The target is HybE, a [NiFe]-hydrogenase assembly chaperone from Gammaproteobacteria: MPIPVAALEDYFRKVYDERMRGLAVVNPALDVEAVGFSRLDEHELGALVTPWFINLLLLPGSDRWDDRAQGGTCTIDLPGGSVDFTIAHDEELGTTLSAALFGTVADFPDQALARDVAAETLRLLRQTGARDDSKEPGMTRRELFGRLAGQEGAEE

The starting design is a 67-residue minibinder: NRRMIEQIERLAEKLQEALRNGDYPFPPPGEENFPVFPRPPSEEEQRARLIFLLRVAPRLLERHRRQ

Computed backbone of the complex, before any changes:
């Protein structure tokens, strides 16, 4: 089972309090907030807003990536496009996959805008691609997130 | 709301400028990115991300203008 979203938020609130508070990159108008987490197969996919980044996060519900190298890349095909995630292993969070949406957040005036951007990004990623691309079958090749296991396999 | 619309428009302008100038706002992995970015994203990854994010702003504007 994936870790609870509340545990994810608590972890990054602790990181803020212990390591980030007072740094120039921190935008004090923002808070730690998990946005739009929902099931993707046995996993949870969503976004995390913090005072210093906004990222997509996949929280594994299995041990699929437990043996992968720290910092390795995994491409996941979502209905709205393919996304390259970075694999991280942490004592408290376990294994997580992350992809940067914003590596700096100074331009966000408040939490509401950051939340809206994160939520709409997820909506776009969860939908079939652009209008012109809809000539092709919506799910494109009938292939979804689960295909990863077979084709990309080799620890390349 | 009108304030949100103005904020979305300003964000879109910033993203367009970043894409046009090639000045991607992704710092290298470090304390400000800990623990999320164990490696810096490539220029290609940063560019692709900005192009994707530029699709978000029109959808948000459309949603808020319908309200």
């Amino acid at each position: 089972m994936p870790i609870p979203v509340a545990a994810l938020e608590d972890y990054f609130r602790k990181v803020y309090d212990e390591r980030m508070r007072g740094l120039a990159v921190v935008n004090p108008a923002l808070d730690v907030e998990a946005v739009g987490f929902s099931r993707l197969d046995e996993h949870e996919l969503g976004a995390l807003v913090t005072p210093w980044f906004i990222n997509l996060l996949l929280l594994p519900g299995s041990d699929r990536w437990d043996d992968r190298a720290q910092g390795g890349t995994c491409t996941i095909d979502l209905p709205g496009g393919s996304v390259d995630f970075t694999i991280a292993h942490d004592e408290e969070l376990g294994t997580t996959l992350s992809a940067a949406l914003f590596g700096t957040v100074a331009d966000f005036p408040d939490q509401a805008l950051a939340r809206d951007v994160a939520a709409e990004t997820l909506r776009l990623l969860r939908q079939t691609g652009a209008r012109d691309d809809s000539k092709e079958p919506g799910m494109t090749r009938r292939e979804l997130f689960g295909r990863l296991a077979g084709q990309e396999g080799a620890e390349e | 709301n009108r304030r949100m619309i103005e904020q979305i428009e300003r964000l879109a302008e910033k993203l367009q400028e970043a894409l046009r100038n090639g000045d991607y706002p992704f710092p290298p992995p470090g304390e400000e990115n800990f623990p999320v970015f164990p490696r810096p994203p490539s220029e290609e990854e940063q560019r692709a991300r900005l192009i994707f994010l530029l699709r978000v702003a029109p959808r948000l504007l459309e949603r808020h203008r319908r309200q």

The binder has two helices joined by a long loop. Its first helix lies against the target's D107 to L113, while the loop reaches over to target F12, R19 and the strand holding S98 and A100. The second helix follows a target helix from D116 to L125, where greasy side chains alternate with charged ones. Both helices touch target F102.

Nothing here is measured in a lab: the structures are computed, and each effect is called from how a prediction model rates the interface. Every mutant is compared with the baseline, the best design so far, and mutations always refer to the binder.

## F37->T and L53->V

With F37->T in the loop and L53->V in the second helix, predicted affinity is far lower. In the baseline, F37 rests on the target's N55 and A100, and L53 on its F102. The mutant cannot be placed reliably. Both replacements are smaller and may leave gaps, though either could be responsible.

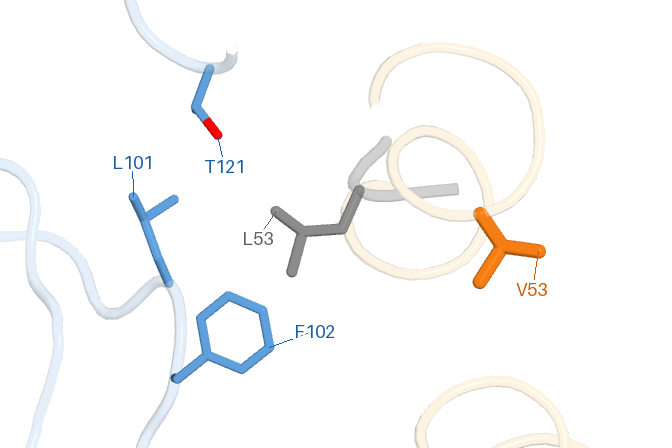
L53->V overlaid on the baseline pose near target L101, F102 and T121, with the old side chain gray, the new one orange and target residues blue. These views use one predicted model apiece and draw its polar contacts as dashes; the text follows the consensus of the predictions, so the two can differ.

## Q7->N and L60->R

Pairing Q7->N with L60->R gives a large predicted loss and no trustworthy pose. Q7, in the first helix, normally touches target P109, and L60, in the second, covers target D116, V117 and E120. Arginine might seem a natural partner for those acids, but it may cover the valine between them poorly. The shorter asparagine could also contribute.

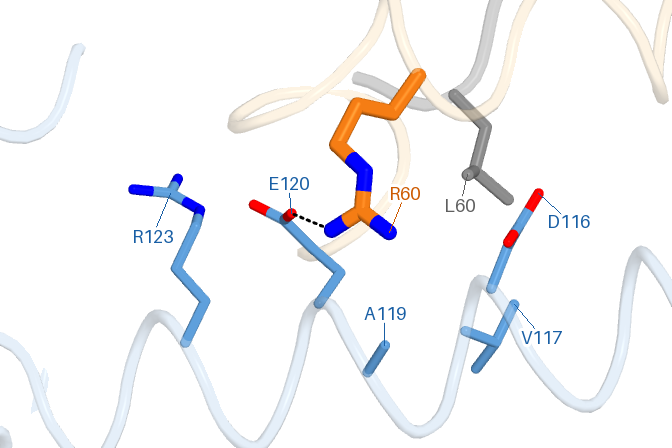
L60->R beside target D116, V117, E120 and R123.

## F34->H and V56->P

The mutant carrying F34->H and V56->P scores far below the baseline. Loop residue F34 had leaned on target R19, and V56 had nestled among target V117, E120 and T121. No dependable complex emerges. Proline is the likelier culprit, since it interrupts backbone hydrogen bonding in the very helix that faces the target.

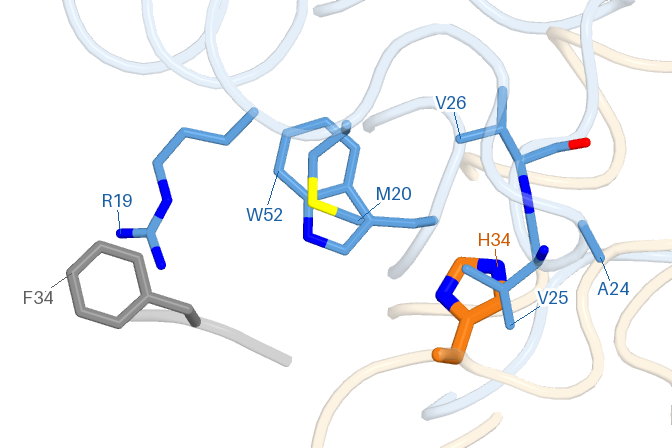
F34->H overlaid on the baseline pose, near target R19, M20, V25 and W52.

## L11->A and F26->M

After L11->A and F26->M, the modelled interaction gets much weaker, and the binder's position becomes uncertain. L11 gives the first helix a hydrophobic contact with target F108, which alanine is probably too short to keep. Loop residue F26 only grazes target G103, although its ring could matter to the loop's shape.

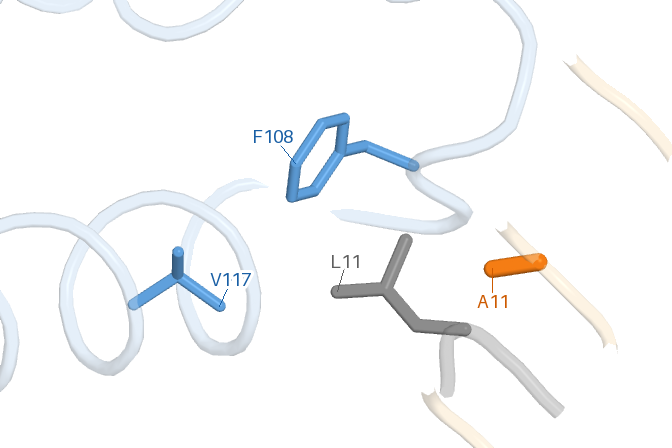
L11->A overlaid on the baseline pose, with target F108 and V117.

## K14->A and L60->Q

Combining K14->A and L60->Q ranks far worse. Alanine removes the positive side chain that the first helix places against target D107, and glutamine puts a polar group where leucine covered target V117. Both are plausible costs, but with no credible pose they cannot be told apart.

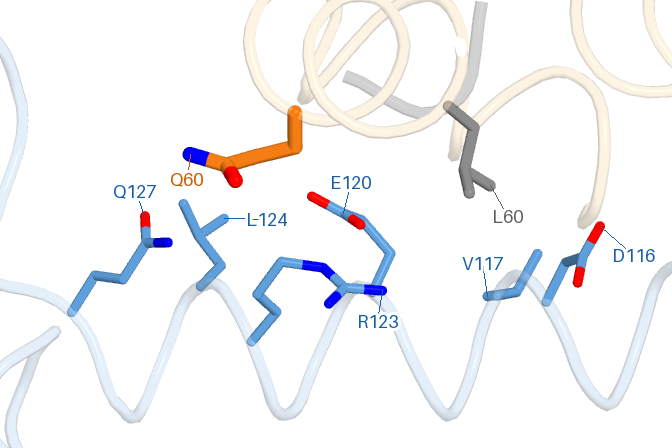
L60->Q overlaid on the baseline pose, near target D116, V117 and E120.

## P27->L and L53->F

For P27->L with L53->F, predicted affinity is lower. Loop position 27 still only brushes the target. The new phenylalanine keeps leucine's contact with target F102 and also reaches V117, but the binder shifts. Its I8 picks up target L113, while its V56 loses V117 and its R39 loses a hydrogen bond to T73. The larger ring may be displacing a neighbour more than filling spare room.

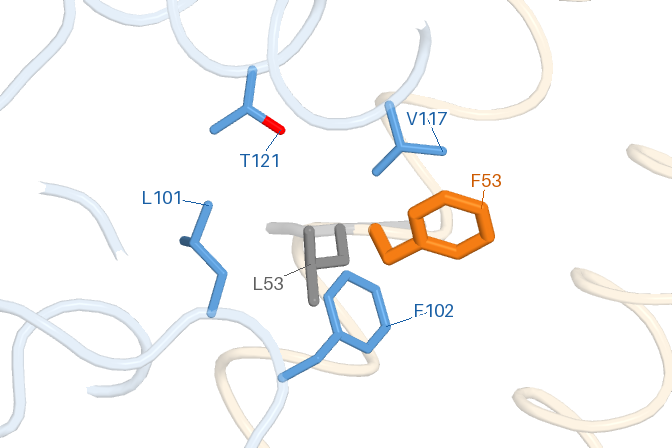
L53->F among target L101, F102, V117 and T121.

## F34->I and R49->M

F34->I together with R49->M brings a steep predicted loss, leaving no reliable placement. R49, in the second helix, donates a hydrogen bond to the backbone of target A100, something a methionine side chain cannot do. Isoleucine, meanwhile, lacks the flat ring that lay against target R19. Either change might unsettle this side of the interface.

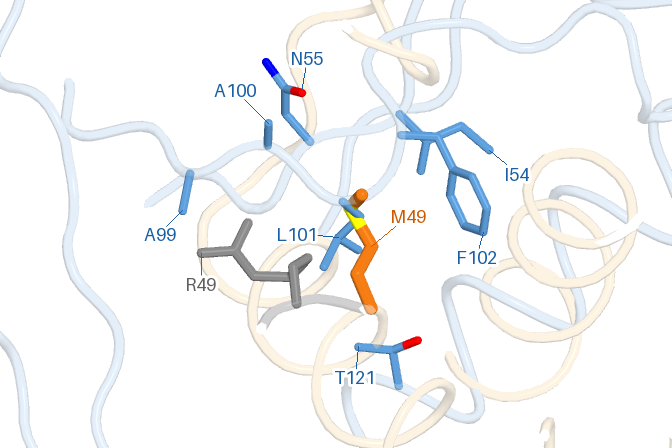
R49->M overlaid on the baseline pose, near target A99, A100, L101 and F102.

## F37->Q and P58->A

With F37->Q and P58->A, the modelled interaction gets stronger, and both mutations enter the baseline. Glutamine gives up the ring's packing on target N55 and A100 and only skims T86 and S98. Its neighbours rearrange: binder P38 moves from target T86 to A99 and A100, and binder V36 reaches T96.

Position 58 has no lasting target contact before or after, but alanine suits the middle of a helix much better than proline. A steadier second helix, a better-seated loop or both could explain the gain.

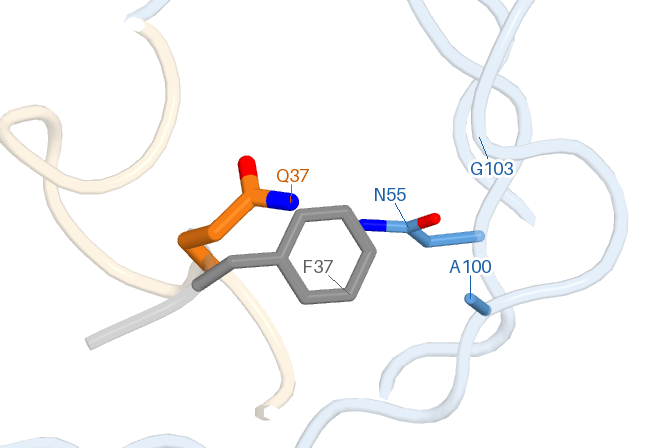
F37->Q with target N55, A100 and G103.

## F52->M and L60->Q

The pair F52->M and L60->Q, both in the second helix, scores below the new baseline. F52 spans target T121, L124 and L125, whereas methionine touches E120 and T121 and abandons the leucines. Q60 hydrogen-bonds to target D116 and touches L113, but leaves V117 and E120. The pose moves, pulling binder M4 off target A112 and L113. The new polar bond apparently cannot repay the lost hydrophobic packing.

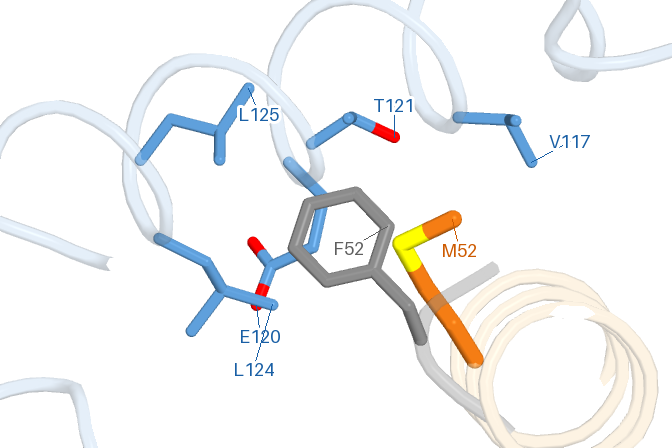
F52->M near target E120, T121, L124 and L125.

## M4->F and R55->M

Predicted affinity drops with M4->F and R55->M. In the first helix, F4 keeps methionine's contacts with target A112 and L113 and adds D116. In the second, position 55 trades target L124 for R141. The binder shifts, and its K14 loses a salt bridge to target D107. Extra bulk at one end may disturb contacts farther along, though neither mutation is tested alone.

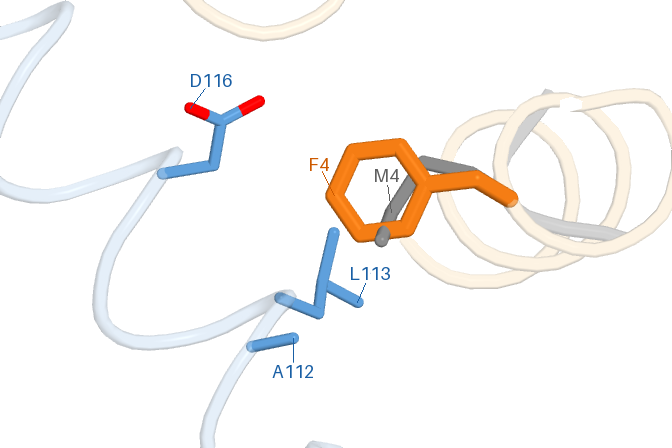
M4->F against target A112, L113 and D116.

## R47->Q and R49->W

Changing the second helix by R47->Q and R49->W ranks worse. Position 47 has no consistent target contact either way. Tryptophan keeps arginine's hydrogen bond to the target's A100 backbone and its packing on L101, and even adds a bond to the L101 backbone. However, the binder's loop loses contacts with target T73, D90 and T96. The rigid ring might crowd the loop, and removing two positive charges could also matter.

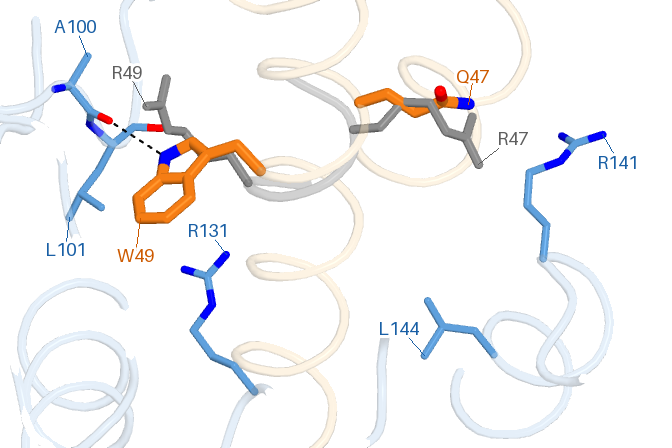
R49->W and R47->Q with target A100, L101, R131, R141 and L144.

## F52->P and E62->Q

The mutant with F52->P and E62->Q scores far below the baseline. Proline retains none of phenylalanine's hold on target T121, L124 and L125, and several loop contacts vanish too. Position 62, previously clear of the target, merely grazes its M139. The loss probably comes from position 52, where proline both removes a hydrophobic anchor and strains the helix.

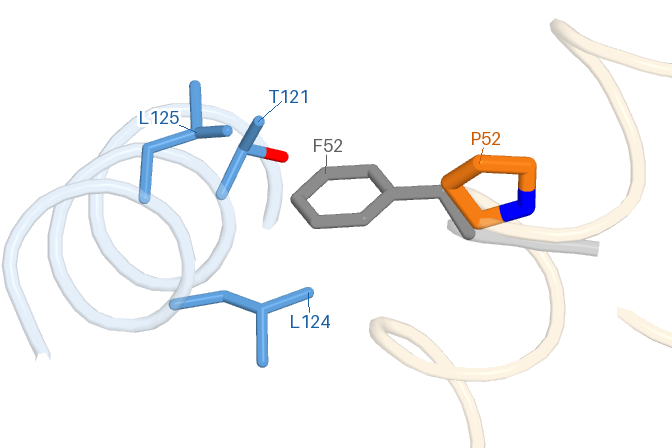
F52->P beside target T121, L124 and L125.

## P28->V and R63->Y

P28->V and R63->Y leave predicted affinity about the same, so the baseline stays. Loop position 28 remains away from the target. Near the end of the second helix, R63 forms a salt bridge with target E120 but also sits against the like-charged R123, and tyrosine engages neither. Losing an attraction and a repulsion together may roughly cancel.

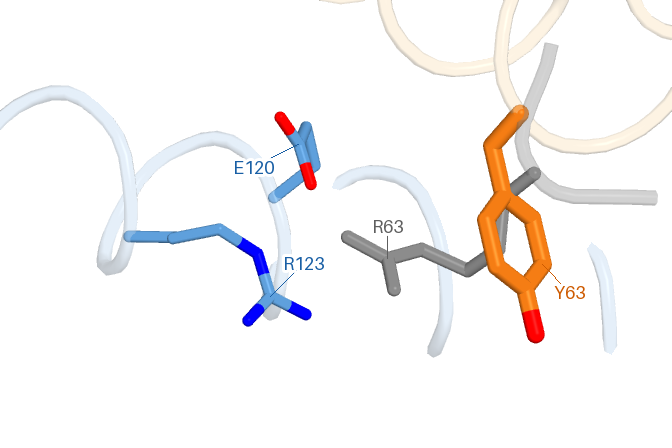
R63->Y with target E120 and R123.

## L53->W and E62->K

With L53->W and E62->K, the modelled interaction gets far weaker. Where leucine touched target F102, tryptophan also reaches L101, V117 and T121 and hydrogen-bonds to the L101 backbone. K62 only brushes target D133. Yet the pose shifts, and binder V36 comes away from target F12 and T96. As with phenylalanine, a large ring at 53 seems to gain local contacts at the expense of the overall fit.

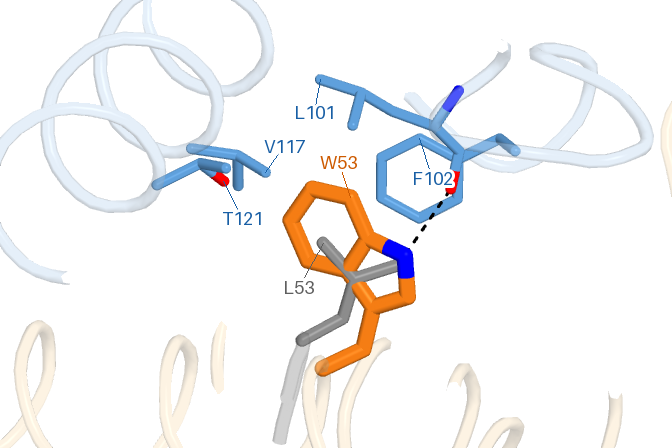
L53->W among target L101, F102, V117 and T121.

## R59->L and L60->F

A large predicted loss follows R59->L and L60->F, and no convincing pose remains. R59 lays its long chain on target L124, forms a salt bridge with E120 and hydrogen-bonds to Q127. Leucine can make neither polar interaction. Phenylalanine at 60 stays hydrophobic, but may be the wrong shape for the shallow spot over target V117.

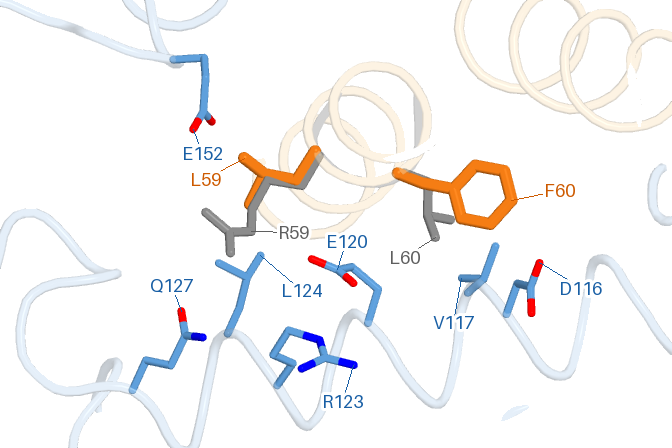
R59->L and L60->F overlaid on the baseline pose, near target V117, E120, L124 and Q127.

## F26->Y and V36->G

The loop mutations F26->Y and V36->G give a predicted gain, and both are kept. F26 only skimmed target G103 and T104, but tyrosine packs on A100, L101 and F102 and hydrogen-bonds to the L101 backbone. Glycine gives up valine's packing on target F12 and T96, and its backbone hydrogen bond moves from target S98 to N55.

The pose shifts as well. Binder P25 now meets target F102 and bonds backbone to backbone with G103, and binder F34 reaches target V25, while older loop contacts with Y11, T73 and D90 go. Glycine's flexibility may let the loop settle where the tyrosine can anchor it, though their shares are unknown.

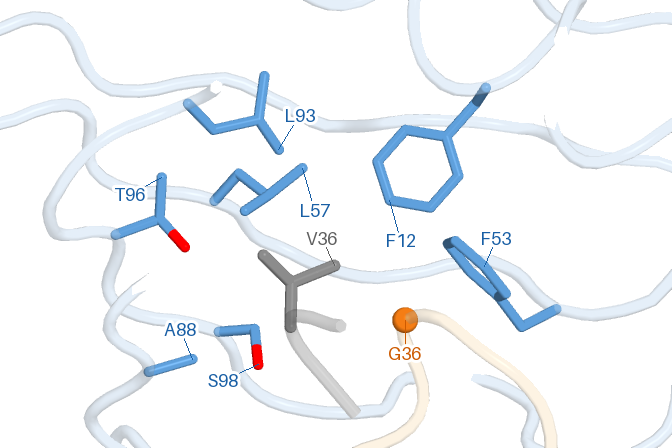
V36->G near target F12, F53, T96 and S98.

## What the target wants

The best design carries F26->Y, V36->G, F37->Q and P58->A. It ranks far better than the start, with a confidently predicted interface: NRRMIEQIERLAEKLQEALRNGDYPYPPPGEENFPGQPRPPSEEEQRARLIFLLRVAARLLERHRRQ

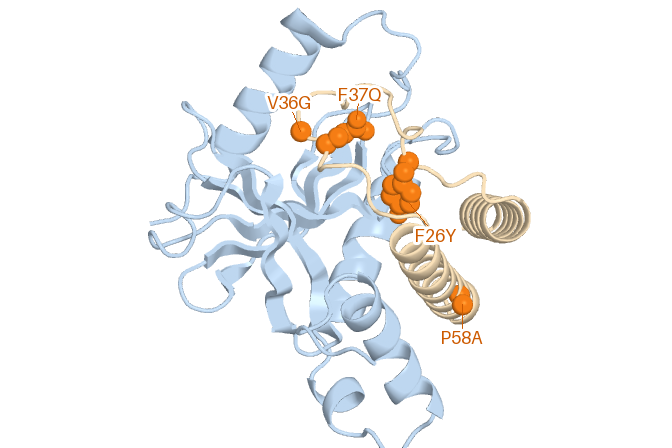
The final complex, with the target pale blue, the binder pale orange and side chains that differ from the start as orange spheres.

Because mutations come in pairs, lessons about single positions are inferences. The predictions favor hydrophobic cover around target F102, F108 and L113, supplied by binder M4, L11, L15 and L53. Along the target helix, they favor an aromatic ring at binder position 52 for target L124 and L125, and compact aliphatic side chains at 56 and 60 for V117. Leucine looks the right size at 53, since mutants with smaller or larger residues all rank worse.

Around that core, the preferred designs keep binder K14 by target D107, R49 bonded to the target's A100 backbone, and R59 paired with target E120 and Q127. Position 63 appears more forgiving. In the loop, the predictions favor tyrosine at 26, glycine at 36 and glutamine at 37, which in the final model hydrogen-bonds to the backbone of target W52 and G103. Binder F34 remains aromatic, packing on target M20, L23 and V25.

The changes to avoid, by these predictions, are proline within the second helix, polar replacements for L60, and bulky rings that add nearby contacts while loosening the rest of the interface.